Editing a minibinder against an archaeal phosphatase-domain protein

The target was a tyrosine specific protein phosphatases domain-containing protein from unclassified Euryarchaeota.

Target sequence, possibly one domain of the protein: MLYYTIDGGRLGGLPGPAYMEWDFARLRRMGYSVVVSLECDRLNVFEIQDAGFEHKRICVPDFTAPTLDQIDEFLAFVDAKLAERKKVLVHCFAGRGRTGTMLAAYLVHTGMSAESAIREIRERASAAYGSTRGVIEPEQEETLYQYERRIREP

Starting binder sequence: MTEEERLELELDPLVELKARLKEELFDSGFAPEIKAEGKRAQEQISERERRLNAAKRAREAAQ

Computed backbone of the complex, before any changes:
Amino acid sequence: MLYYTIDGGRLGGLPGPAYMEWDFARLRRMGYSVVVSLECDRLNVFEIQDAGFEHKRICVPDFTAPTLDQIDEFLAFVDAKLAERKKVLVHCFAGRGRTGTMLAAYLVHTGMSAESAIREIRERASAAYGSTRGVIEPEQEETLYQYERRIREP
Amino acid sequence: MTEEERLELELDPLVELKARLKEELFDSGFAPEIKAEGKRAQEQISERERRLNAAKRAREAAQ
């Protein structure tokens, strides 16, 4: 099962269950109990919930970048779950572009530069997937720099 | 063939096309024309999903 983690394992990123079969029991044993889905359709939410996960959807259409409002929604949700001492999984279709963007946004949110956050996510994803291919696309990268500018220069 | 069955059959090749377009996008260094094709394929998938879900709701309401 392909996945990578950040923030000491409190967040994980992986391909969606429609792309790659999930070992739900293993994910639960690793301590994950929350799933954020970035897919807009073709997702069996009941299967995720039946496996014991709390589920949140933030629909980012494939081939696009999340909006700054969607980044805010994601980070507010994640902050709340981490405050409850829960661990969060984030997925899209291939687990590369949209997932990597949200996880990099989390790293920026916690104090990293956008440049360093993108590099960190690409390194972790490459170690898990065998390449940086498709990890944070150019439009998604630009959105992360916009997010960084906003939180540093209100 | 039911509306649901027909839509499911139409969705399979569109999902395959989307997956192929993602690979082509990565291989091309994110060429804008391939990205546009991917967005169109995703729009076609979303439209059929809306119709499929409506058909399923109508069937369940009739039961």

All structures and outcomes here were computed rather than measured, with effects on binding judged by scoring the interface of each predicted complex.

The first mutant changed K to L at position 18, in the binder's first helix, and was inferior by the score to the starting design, which served as the reference. K18 had lain against the target's D62 and F63, forming a salt bridge with D62. With leucine, the binder could not be placed reliably. Leucine keeps a greasy chain but has no charge, so the loss of that ion pair probably mattered.

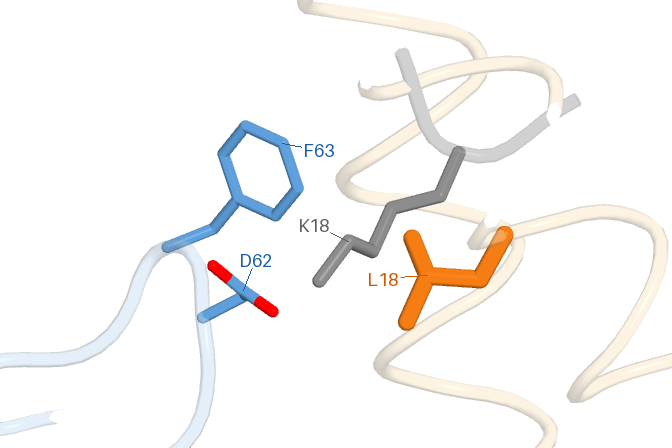
K to L at position 18 near the target's D62 and F63, with the old side chain gray, the new one orange and target residues blue. Here and below, any dashes link polar atoms that lie close in one sampled model; the text goes by what most predictions agree on, which may be fewer bonds.

Changing S to H at position 46, in the second helix, left the score about level. The serine had hydrogen-bonded to the target's D41, whereas histidine only grazed C40 and D41, and the binder's K22 lost contact with the target's F93. The hydrogen bond appeared to contribute little.

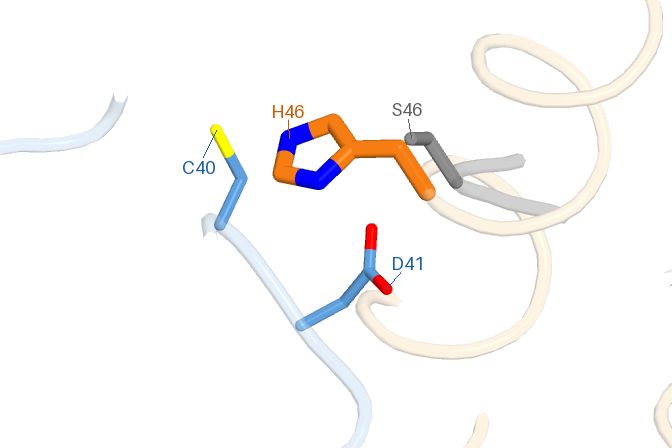
S to H at position 46, with the target's C40 and D41.

F to V at position 26, in the first helix, also made little difference. The phenylalanine had rested on the target's R133 and G134; in a shifted pose, the smaller valine met Y19, F93 and A94 instead. The binder's E23 and D27 lost their salt bridges to the target's R133, while its K22 gained one to the target's E39. Gains and losses may have cancelled.

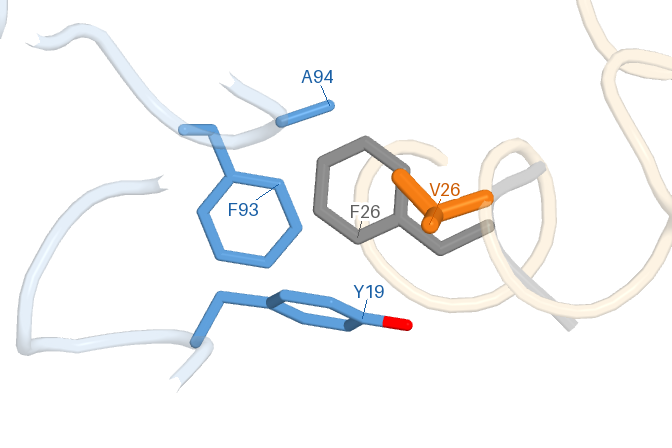
F to V at position 26, with the old binder laid onto the new pose and the target's Y19, F93 and A94 drawn.

A mutant with K to Y at position 18 was far inferior by the score. The lysine's contacts with the target's D62 and F63 gave way to an uncertain placement of the whole binder. Tyrosine can stack on rings and donate a hydrogen bond, but those abilities apparently did not replace a flexible, positive side chain.

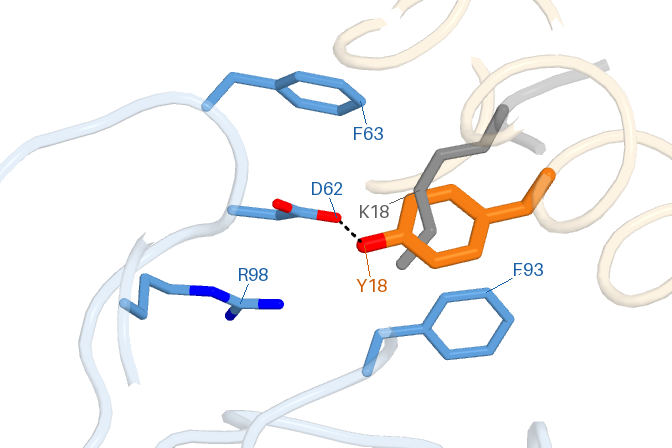
K to Y at position 18, with the target's D62, F63, F93 and R98.

With S to A at position 46, the score was essentially unchanged. Alanine has no hydroxyl to offer the target's D41 and only brushed it. Since a larger and a smaller residue had both been tolerated, the serine's hydrogen bond looked dispensable.

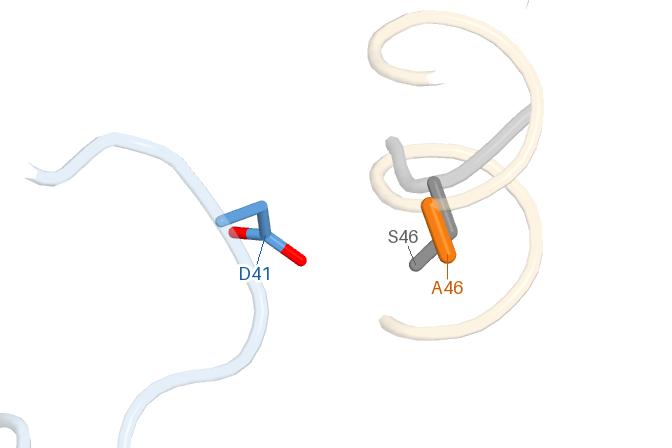
S to A at position 46, with the target's D41.

The edit K to D at position 22, in the first helix, gave a mutant far inferior to the reference. K22 had packed against the target's D62, F63 and F93 and paired its charge with D62, though it also lay near the positive R98. No trustworthy pose emerged with aspartate, which plausibly repelled D62 while offering the aromatic rings little surface.

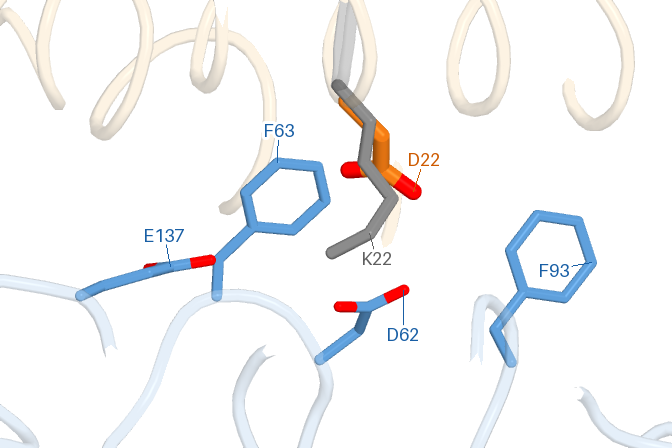
K to D at position 22, with the mutant laid onto the reference pose and the target's D62, F63, F93 and E137 drawn.

K to I at position 22 was inferior by the score, and again the model could not settle on a pose. Isoleucine might suit the target's F63 and F93 chemically, but it cannot form the lysine's salt bridge to D62. Hydrophobicity alone seemed a poor substitute.

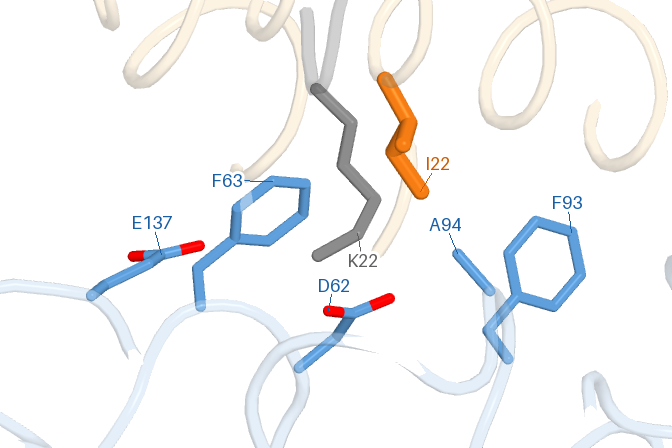
K to I at position 22, with the target's D62, F63, F93, A94 and E137.

Replacing V with Q at position 15, in the first helix, produced an inferior score. The valine had leaned on the target's R42, and with glutamine the complex was too uncertain to read contacts from. A small nonpolar group may fit here more easily than a longer, polar amide.

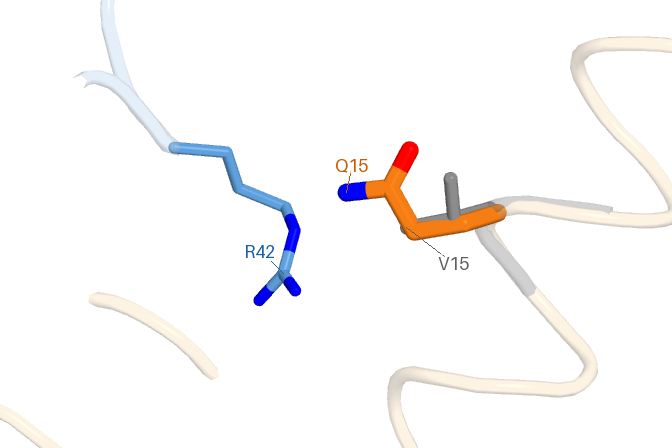
V to Q at position 15, with the mutant laid onto the reference pose and the target's R42 drawn.

E to K at position 49, in the second helix, scored on a par with the reference. The glutamate had touched the target's D41 and R42 and formed a salt bridge with R42. Lysine paired with D41 instead, and the pose shifted, carrying the binder's F26 from the target's R133 to F93 and A94. With opposite charges side by side, this target loop could apparently find a partner for either sign.

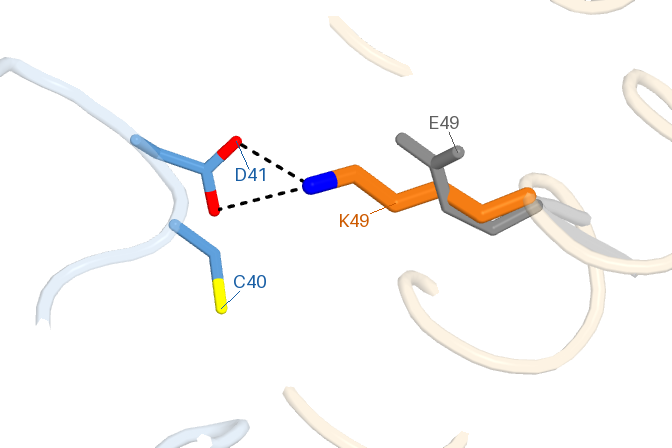
E to K at position 49, with the old binder laid onto the new pose and the target's C40 and D41 drawn.

The score hardly moved for K to L at position 35, in the second helix. A salt bridge to the target's E139 was exchanged for nonpolar contact with its F63. Elsewhere, the binder's E49 gained a hydrogen bond to the backbone of the target's R42, while its I45 slipped off that arginine. The trade appeared roughly even.

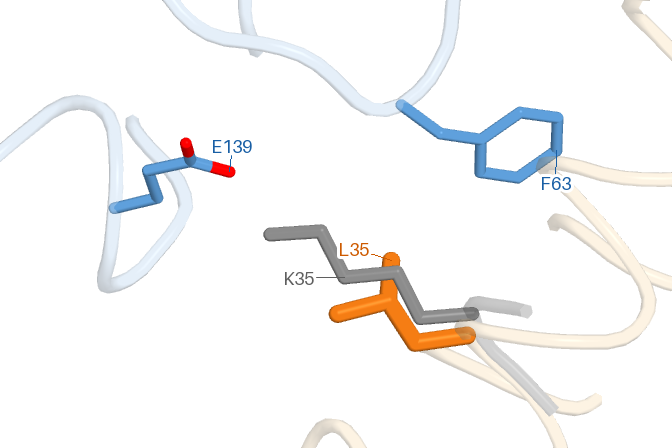
K to L at position 35, with the target's F63 and E139.

K to T at position 22 proved neither superior nor inferior. Threonine gave up the lysine's contacts with the target's D62, F63 and F93 and touched Y19 instead. The binder's K18 stopped packing against D62 and F63, but its A19 reached the target's Y19, and its F26 gained contact with A94 and a backbone hydrogen bond to R133. This rearrangement may have compensated, so lysine was not indispensable at 22, although the contacts did not reveal why threonine managed what isoleucine had not.

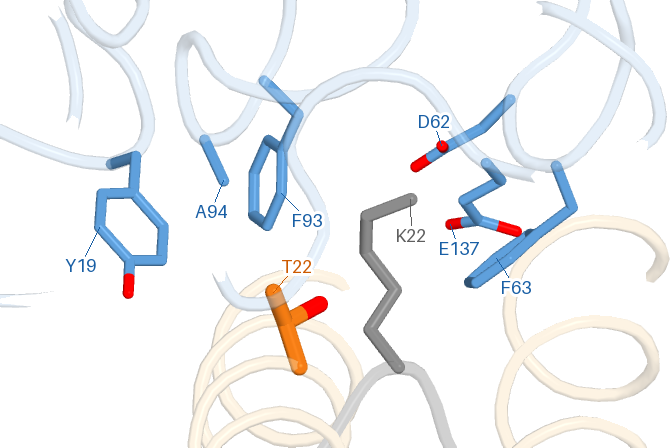
K to T at position 22, with the target's Y19, D62, F63, F93, A94 and E137.

Changing K to D at position 39, in the second helix, made the design inferior by the score. The lysine had lain against the target's F63, and the mutant had no dependable pose. Aspartate lacks the long methylene chain that can cover a ring, and its charge may also have been unwelcome near the target's D62.

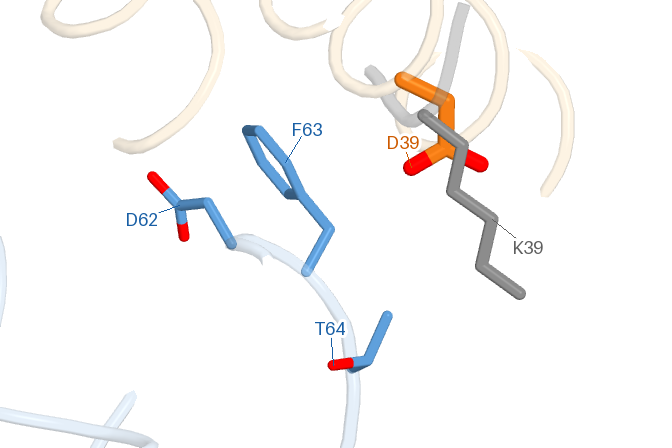
K to D at position 39, with the target's D62, F63 and T64.

E to D at position 49 was far superior by the score, and this mutant became the reference. Like glutamate, aspartate touched the target's D41 and formed a salt bridge with R42. The binder's V15 left R42, and its K22 was no longer close to the target's like-charged R98. With one methylene fewer, aspartate may have held the same ion pair with less flexibility, but such similar contacts did not fully explain so large a gain.

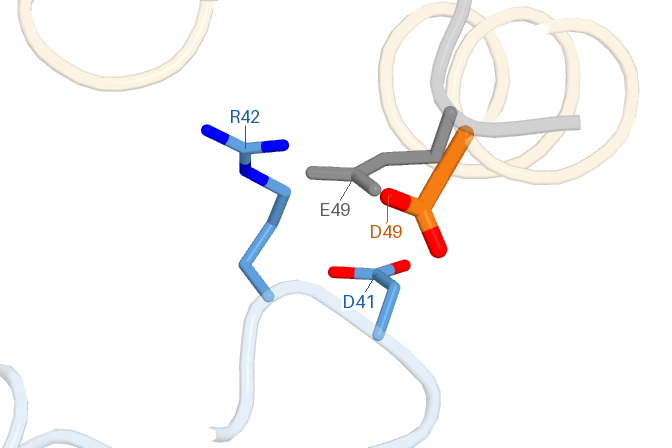
E to D at position 49, with the target's D41 and R42.

On this D49 background, K to W at position 18 was far inferior. Tryptophan packed against the target's D62, F63 and F93, but offered D62 a hydrogen bond in place of the salt bridge. Although other contacts formed around the target's F63, T64 and E139, the binder's E8 and D49 both lost their salt bridges to the target's R42. Leucine, tyrosine and tryptophan had all removed the charge at 18, which suggested that added packing could not replace it.

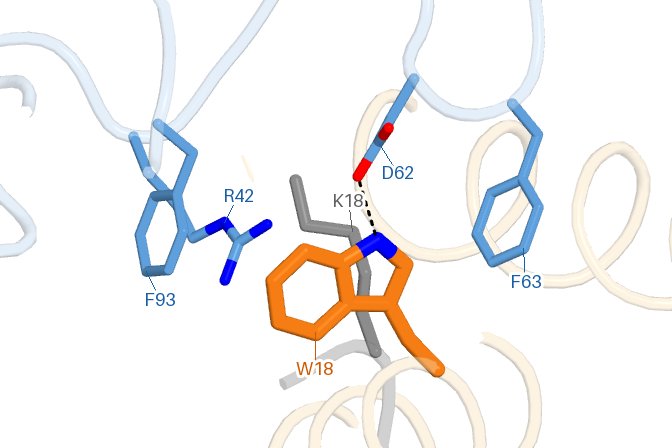
K to W at position 18, with the target's R42, D62, F63 and F93.

A mutant carrying K to M at position 35 was inferior to the reference. Methionine traded the salt bridge with the target's E139 for contact with F63, while the binder's V15 and K18 reached the target's F93 and K18 came near its positive R98. Leucine had made a similar trade without penalty, though before D49 was present, so the lost salt bridge alone did not account for the result.

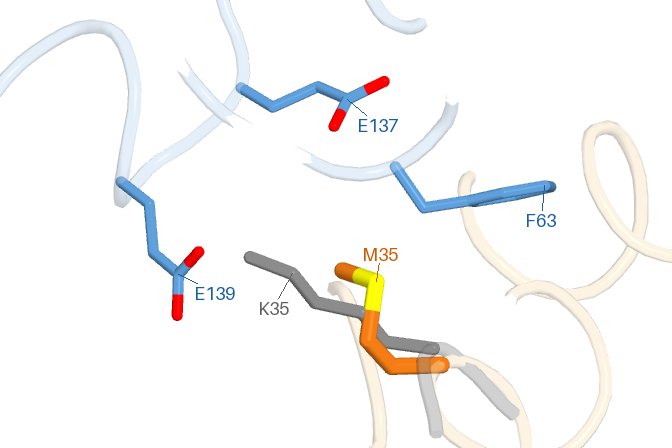
K to M at position 35, with the target's F63, E137 and E139.

E to F at position 23, in the first helix, was superior by the score and was carried forward with D49 as the new reference. The glutamate's salt bridge to the target's R133 gave way to a ring packed against that arginine. The binder's V15 and K18 gained contact with the target's F93, with K18 again near R98, while its D27 and K22 lost salt bridges to R133 and E137 respectively. Arginine has a flat, charged end and a hydrocarbon stem, both of which can suit an aromatic ring, and that packing may have been worth more than exposed ion pairs.

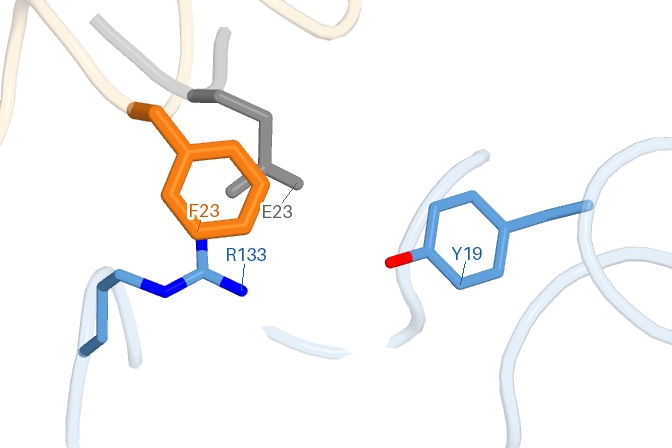
E to F at position 23, with the target's Y19 and R133.

I to Q at position 45, in the second helix, scored as far inferior to that reference. Isoleucine had packed against the target's R42, and the glutamine mutant could not be positioned with any certainty. A nonpolar surface probably suited the arginine's stem better than an amide did.

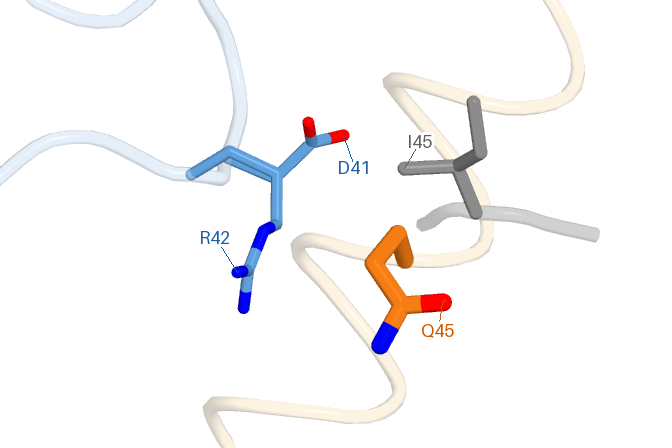
I to Q at position 45, with the mutant laid onto the reference pose and the target's D41 and R42 drawn.

The best design overall combined E to D at position 49 with E to F at position 23. It was far superior to the start by the score, and its interface was predicted with confidence.

Final binder sequence: MTEEERLELELDPLVELKARLKFELFDSGFAPEIKAEGKRAQEQISERDRRLNAAKRAREAAQ

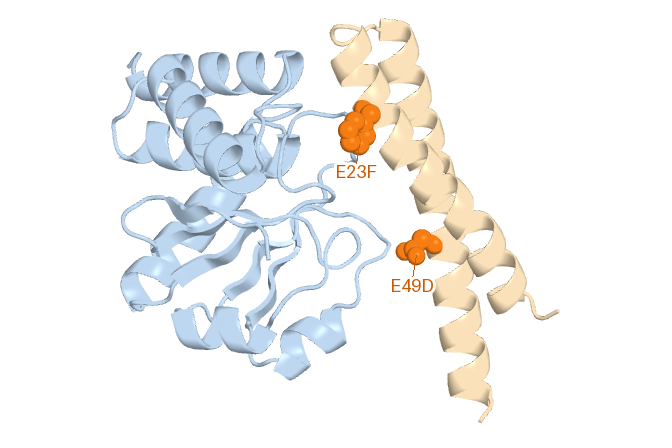
The whole final complex, with the target pale blue, the binder pale orange and the side chains that differ from the start as orange spheres.

Taken together, the predictions favored long, positive side chains at the target's D62, F63 and F93. The binder's K18 and K22 paired with D62 while lying against the rings, supported by V15 and A19 on F93 and by L25 and K39 on F63. Position 18 did best with lysine, and threonine at 22 was tolerated only alongside rearranged contacts. At the target's D41 and R42, the predictions favored a short acid at binder position 49 with nonpolar I45 beside it; the binder's E8, L11 and Q42 also contacted this loop but were never varied. At the target's R133, they favored an aromatic ring at position 23 over an acid. Binder positions 26 and 46 were more forgiving, and K35, facing the target's E139, was matched by leucine but never bettered.

The predictions argued against leucine or aromatic residues at binder position 18, aspartate at 22 or 39, isoleucine at 22, methionine at 35, and glutamine in place of the nonpolar residues at 15 and 45.